# Tuning a minibinder against a Nocardiopsis acyl carrier protein

The target is an acyl carrier protein from Nocardiopsis, or possibly one domain of it, and the binder is a helical miniprotein of 76 residues.

Target sequence: MSATQDLFFDIFSTVAGVPLEELATDATLDSLDVDSLLLIELTVAVQKRTGVVIEETDMVPEATLGEIVALLDKQLQEA

Starting binder: SRRRKIFREIKRLLLELMDMLSDEEYEEFKPLLREAVRNGKISERLKKFIAKQSEEVKQKMQRVIYLLRELPRENQ

Predicted starting complex, target first:
Amino acid sequence: MSATQDLFFDIFSTVAGVPLEELATDATLDSLDVDSLLLIELTVAVQKRTGVVIEETDMVPEATLGEIVALLDKQLQEA
Amino acid sequence: SRRRKIFREIKRLLLELMDMLSDEEYEEFKPLLREAVRNGKISERLKKFIAKQSEEVKQKMQRVIYLLRELPRENQ
């Protein structure tokens, strides 16, 4: 829906190999089988594309994709 | 903390490797790295992939693998 959501879902789909149509804002990282290496790769890709640094503590297993998009959106607005 | 330092160092090394490798080379490295972490050993394919890299790239790849094995499994 938002430009930030489109950006993050594209990154997530590319990094994790999950089809874009299988991603939903209410999906948790745990439900998508995100492990520590994948988490690091996601944070690297986000930083490379946007300059936003995401901390490990922002990416807990129960966090939803929508919550991460909101975090990223907030950081981009303040840049 | 030690976990945070290791996480940050792995991220730094991966960012450097992304700059040093072509997109195709990095995309080949990723699944080999993931397999090595999951299985706890370096496959022959990963060994061959590392062996053809420059010394600087080899050292970074080997350090990433070492640090991923040192990373605590969620807990202490």

The site is a mostly helical surface of the target, where the hydrophobic Leu37, Leu39, Ile40 and Val44 lie alongside Thr43 and Gln47. Around them are the acidic Glu41, Glu55 and Glu56 and the basic Lys48. The starting binder lays its first helix along this surface, while its second and fourth helices reach the target's Leu37.

All structures here are models, so every effect on binding is a prediction and not a measurement. Each round alters the working design, meaning the best design so far, and is compared with it.

## Round 1: Arg3 to Ile

Changing the binder's Arg3 to Ile is computed to be neutral. In the first helix, arginine rests against the target's Glu56 and forms a salt bridge with it, whereas isoleucine makes no lasting contact. The bridge appears dispensable, perhaps because water competes well for charges near the end of a helix. The working design keeps Arg3.

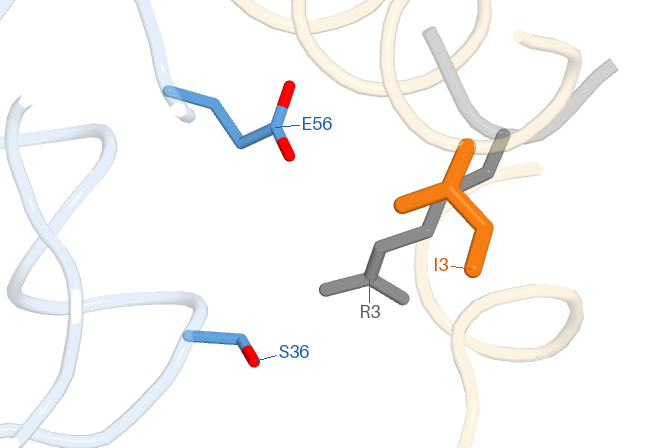
Arg3 to Ile near the target's Ser36 and Glu56, with the old side chain in gray, the new one in orange and target residues in blue. Only one of the repeated predictions is pictured each time, with dashes for its possible hydrogen bonds; the text counts only contacts that most of the models share.

## Round 2: Arg34 to Trp

Arg34 to Trp, in the binder's second helix, is computed to make little difference. Arginine packs against the target's Leu37 and pairs with Glu41. Tryptophan keeps the packing but loses the salt bridge, while the binder's Leu14 gains contact with the target's Val44. These effects may offset each other, and the change is not kept.

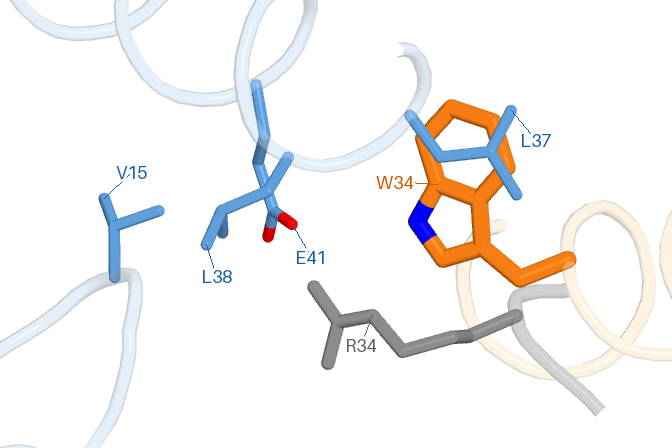
Arg34 to Trp, shown with the target's Val15, Leu37, Leu38 and Glu41.

## Round 3: Arg34 to Lys

With Arg34 changed to Lys, the computed result is again neutral. Lysine lies against the target's Leu37 as arginine does, but despite its positive charge it does not bridge to Glu41. All the residues tried here cover Leu37, which suggests that nonpolar contact may matter more than the charge pair. Arg34 stays.

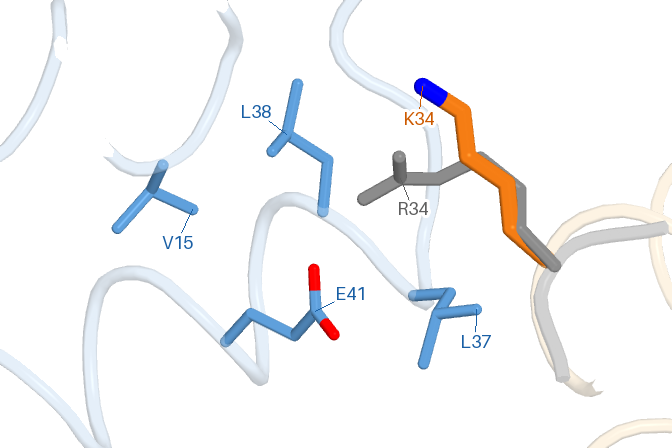
Arg34 to Lys beside the target's Val15, Leu37, Leu38 and Glu41.

## Round 4: Leu33 to Gln

The binder's Leu33 to Gln is computed to be neither favorable nor unfavorable. This second-helix position trades packing on the target's Leu37 for a hydrogen bond to Glu41. In the first helix, Leu14 and Leu15 gain contact with the target's Val44 and Gln47 respectively, and Arg4 loses its salt bridge to the target's Glu55. A polar residue seems tolerable here when it finds a partner, but the working design retains leucine.

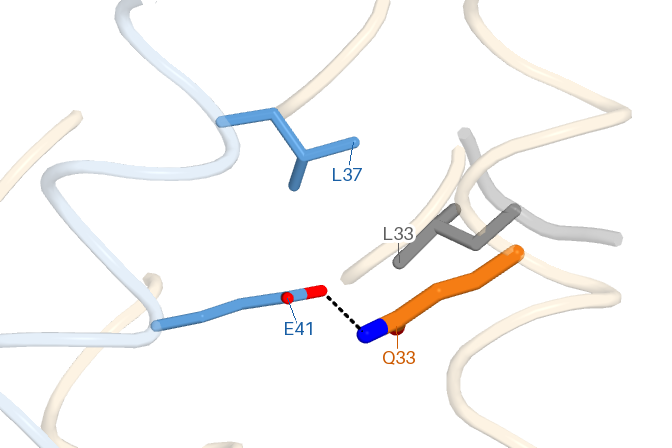
Leu33 to Gln with the target's Leu37 and Glu41.

## Round 5: Arg3 to Glu

Reversing the charge with Arg3 to Glu is computed to have no clear effect. The salt bridge to the target's Glu56 gives way to two acidic groups close together, which would normally repel. Taken with the isoleucine result, this suggests that binder position 3 contributes little. Arg3 remains.

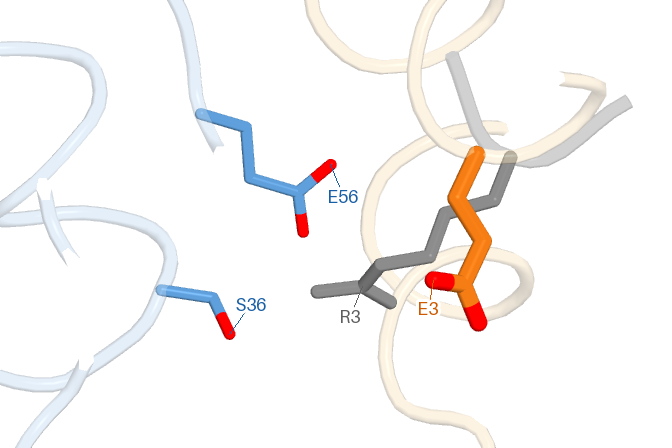
Arg3 to Glu near the target's Ser36 and Glu56.

## Round 6: Leu68 to Asn

Leu68 to Asn, in the binder's fourth helix, is computed to be about even with the working design. Leucine packs against the target's Leu37, which the smaller, polar asparagine only grazes. Meanwhile, the binder's Arg34 gains a hydrogen bond to the backbone of the target's Val15, possibly making up the loss. The starting sequence is still the working design.

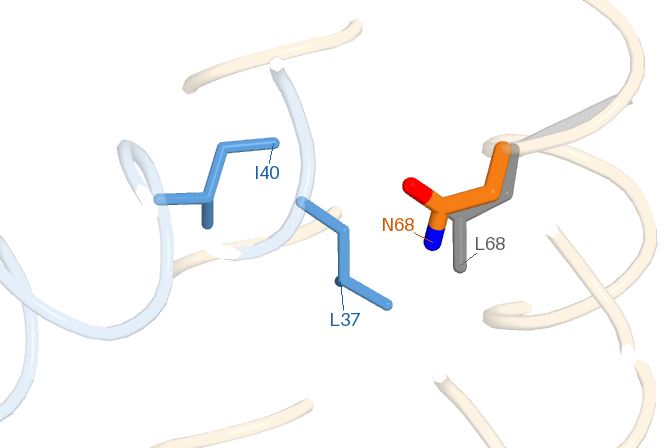
Leu68 to Asn alongside the target's Leu37 and Ile40.

## Round 7: Val37 to Ser

Changing the binder's Val37 to Ser is computed to be favorable. Valine, in the second helix, only brushes the target's Leu37, while serine sits against it. The salt bridge from the binder's Arg4 to the target's Glu55 is lost. A small, unbranched side chain may let the two surfaces settle closer, although the contacts do not establish this. Ser37 enters the working design.

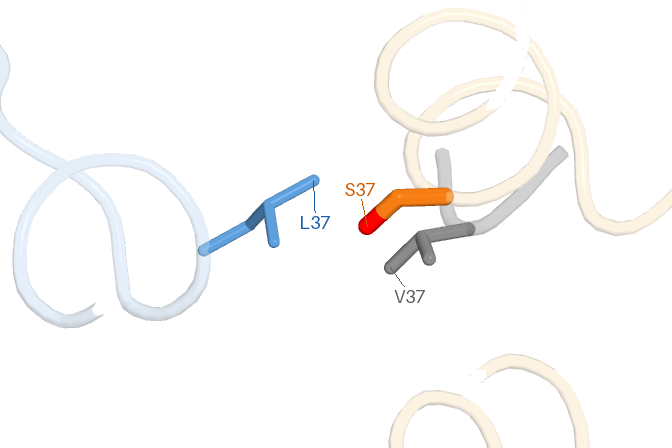
The binder's Val37 to Ser next to the target's Leu37.

## Round 8: Lys11 to Arg

Lys11 to Arg, in the middle of the binder's first helix, is computed to be favorable. Lysine packs against the target's Thr43 and Val44 and donates a hydrogen bond to the backbone of Ile54. Arginine keeps the packing without that bond, so the contacts do not explain the gain. Its longer reach and flat guanidinium group may simply fit this partly polar surface better. Arg11 is carried forward.

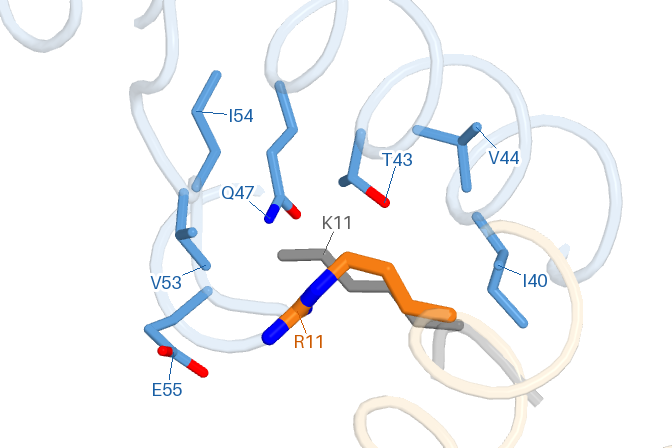
Lys11 to Arg among the target's Ile40, Thr43, Val44, Gln47, Val53, Ile54 and Glu55.

## Round 9: Leu15 to Phe

One helical turn further along, the binder's Leu15 to Phe is computed to be favorable. Leucine contacts the target's Val44 and Lys48, and phenylalanine extends that coverage to Gln47. The binder's Arg11 also gains packing on the target's Val53. Glutamine and lysine have nonpolar stems beneath their polar tips, and a broad ring plausibly covers them better than leucine can. The working design takes Phe15.

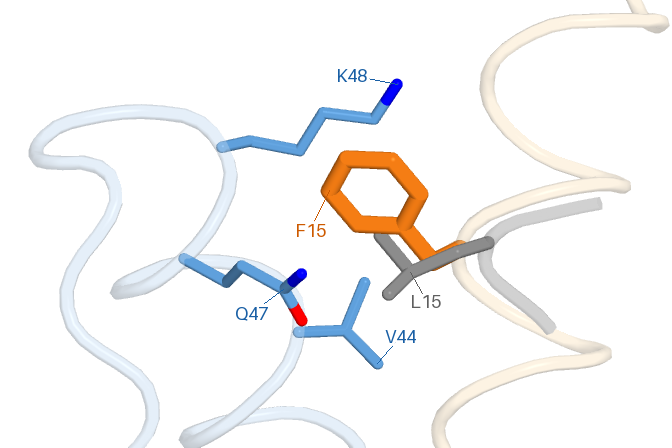
Leu15 to Phe against the target's Val44, Gln47 and Lys48.

## Round 10: Ser37 to Val

Returning the binder's Ser37 to Val is computed to be unfavorable. In this comparison both residues make only glancing contact with the target's Leu37, so direct packing does not account for the difference. The preference for serine nevertheless holds in both directions, and it could reflect local fit or the binder's own helix. Ser37 is retained.

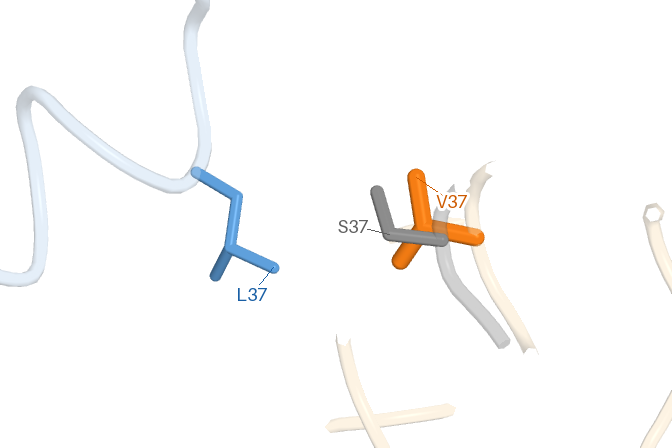
The binder's Ser37 to Val beside the target's Leu37.

## Round 11: Phe15 to Val

The computed effect of changing the binder's Phe15 to Val is unfavorable. Valine still contacts the target's Val44 but no longer reaches Gln47 or Lys48. Being hydrophobic is apparently not enough here, since the side chain must also span the patch. Phe15 stays.

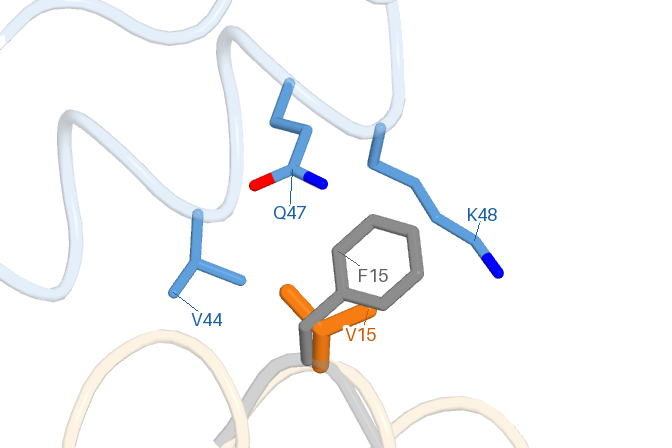
Phe15 to Val with the target's Val44, Gln47 and Lys48.

## Round 12: Phe15 to Gln

Phe15 to Gln is computed to be strongly unfavorable. Glutamine keeps contact with the target's Val44 and hydrogen bonds to Gln47, but gives up the ring's packing on Gln47 and Lys48. The binder's Arg11 shifts its packing from the target's Val53 to Ile40, and the binder's Asp19 loses its salt bridge to Lys48.

Across the residues tried at position 15, broad nonpolar coverage seems to count most, and a hydrogen bond is a poor substitute. The working design keeps phenylalanine.

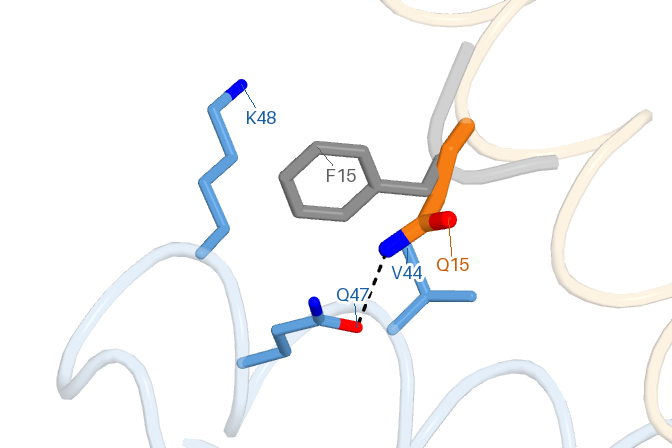
Phe15 to Gln facing the target's Val44, Gln47 and Lys48.

## Round 13: Leu71 to Asn

In the loop near the binder's C terminus, Leu71 to Asn is computed to be highly unfavorable. Leucine lightly touches the target's Ser36 and Ile40, and asparagine has no steady contact. The binder's Glu74 now lies near the like-charged Glu56 of the target, and the binder's Arg34 loses a hydrogen bond to the target's Val15 backbone. The penalty is large for so light a contact, suggesting that leucine helps hold the tail in place. Leu71 is kept.

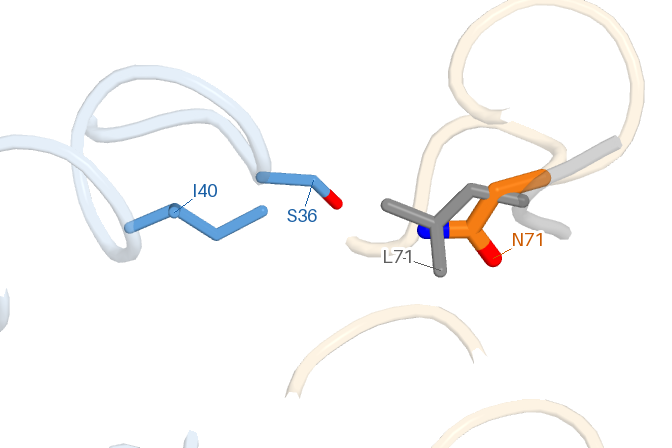
Leu71 to Asn near the target's Ser36 and Ile40.

## Round 14: Leu14 to Ile

Leu14 to Ile, in the binder's first helix, is computed to be strongly unfavorable. Leucine skims the target's Leu37, Ile40 and Val44, whereas isoleucine packs on Val44 alone. The hydrogen bond from the binder's Arg34 to the target's Val15 backbone also disappears. The contacts hardly explain so large a drop, but isoleucine branches closer to the backbone and may disturb how the binder's helices fit together. Leu14 remains.

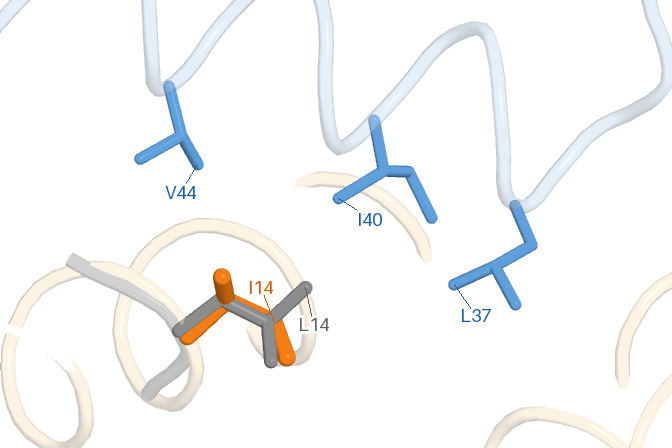
Leu14 to Ile with the target's Leu37, Ile40 and Val44.

## Round 15: Arg8 to His and Lys30 to Leu

Together, the binder's Arg8 to His and Lys30 to Leu are computed to be favorable. In the first helix, arginine's salt bridge to the target's Glu55 is replaced by a hydrogen bond from histidine to the Glu56 backbone. In the second, leucine packs against the target's Glu41, which lysine only grazed. The binder's Phe7 and Glu74 also gain contact with the target's Met59 and Pro61, respectively.

The pair may seat the binder more snugly, but neither change is tested alone, so the credit cannot be divided. Both join the working design.

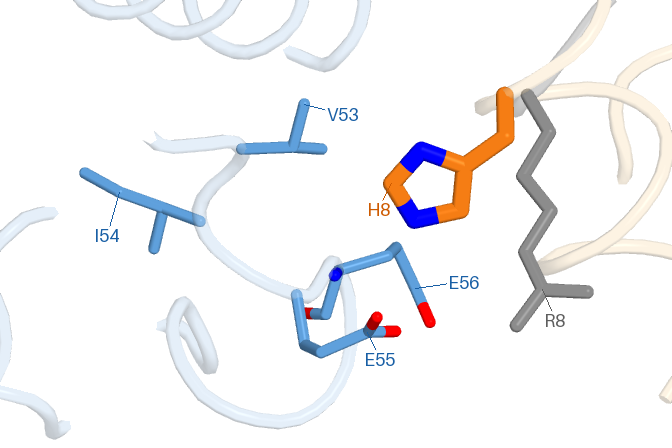
Arg8 to His near the target's Val53, Ile54, Glu55 and Glu56.

## Round 16: Tyr26 to Gln

Changing Tyr26 to Gln in the binder's second helix is computed to be unfavorable. Tyrosine just reaches the target's Val44, and glutamine makes no stable contact. The binder's Phe15 gains a backbone hydrogen bond with the target's Lys48. However, His8 loses its bond to the target's Glu56, Arg11 its packing on Val44, and Leu30 its packing on Glu41. These scattered losses suggest that the ring helps position the binder. Tyr26 stays.

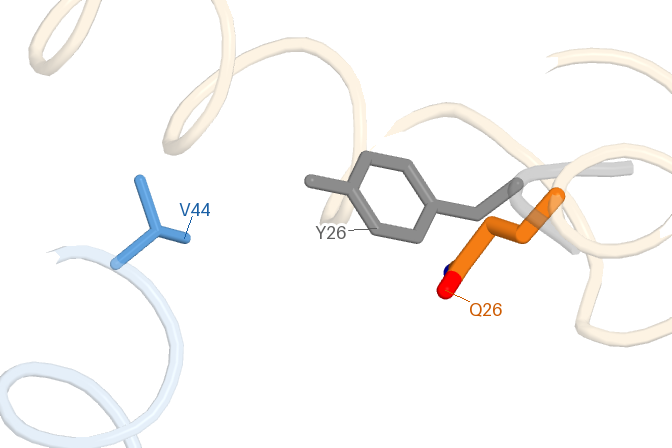
Tyr26 to Gln near the target's Val44.

## Round 17: Leu33 to Phe

The binder's Leu33 to Phe is computed to be very unfavorable. Both side chains pack against the target's Leu37, and the binder's Arg34 gains packing on Glu41. Along the first helix, though, Arg3 loses its packing on the target's Glu56, Phe7 leaves Met59, and His8 loses its bond to the Glu56 backbone. Since glutamine was tolerated here in an earlier design, bulk is the likely problem, with the ring perhaps nudging the binder out of position. Leu33 is retained.

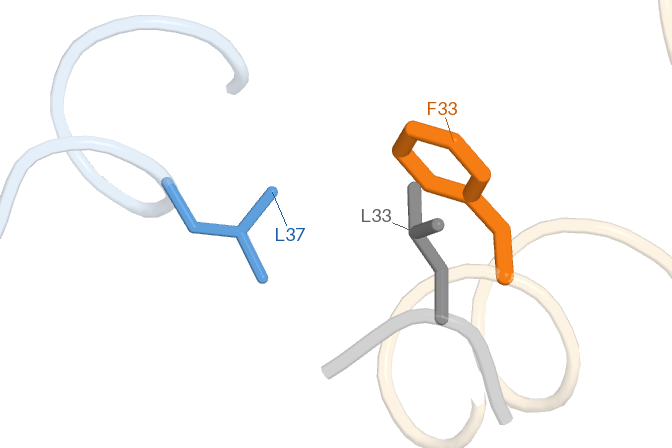
Leu33 to Phe against the target's Leu37.

## The final design

The best design is the one from round 15, carrying Arg8 to His, Lys11 to Arg, Leu15 to Phe, Lys30 to Leu and Val37 to Ser. It is computed to be far more favorable than the starting binder, and its interface is predicted with confidence.

Final binder: SRRRKIFHEIRRLLFELMDMLSDEEYEEFLPLLREASRNGKISERLKKFIAKQSEEVKQKMQRVIYLLRELPRENQ

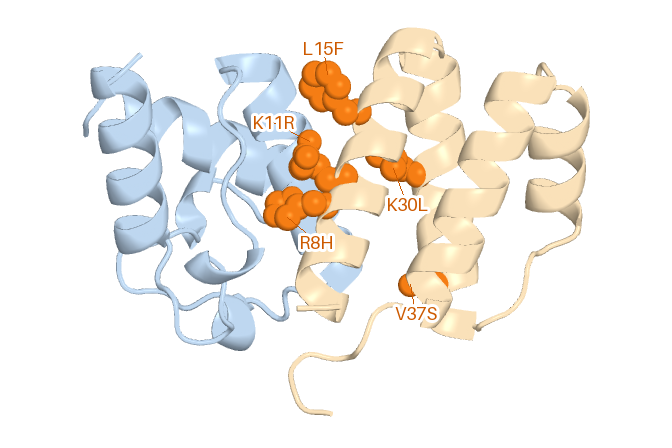
The final complex, with the target in pale blue, the binder in pale orange and the side chains that differ from the start as orange spheres.

## What this target wants from a binder

The predictions favor a helix that covers the target's hydrophobic surface and the stems of nearby polar residues. In the final model, the binder's Phe7 lies across the target's Leu39, Ile40, Thr43, Glu56 and Met59. Ile10 covers the target's Ile40, and Met18 meets Val44 and Lys48, though none of these binder positions is varied. Binder position 11 does better with arginine, which here packs on Thr43, Val44 and Val53 and hydrogen bonds to Gln47. Position 15 prefers a broad aromatic ring over Gln47 and Lys48.

Around the target's Leu37, the models favor leucine over phenylalanine at binder position 33 and serine over valine at 37. His8 and Leu30 are supported as a pair. The binder's Leu14, Tyr26 and Leu71 are worth preserving despite their light contacts, while the salt bridges from Arg3 and Arg34 appear optional.

The predictions argue against a small or polar residue at binder position 15, extra bulk at 33, isoleucine at 14, and polar amides at 26 or 71. Overall, they favor close shape matching more than charge pairing.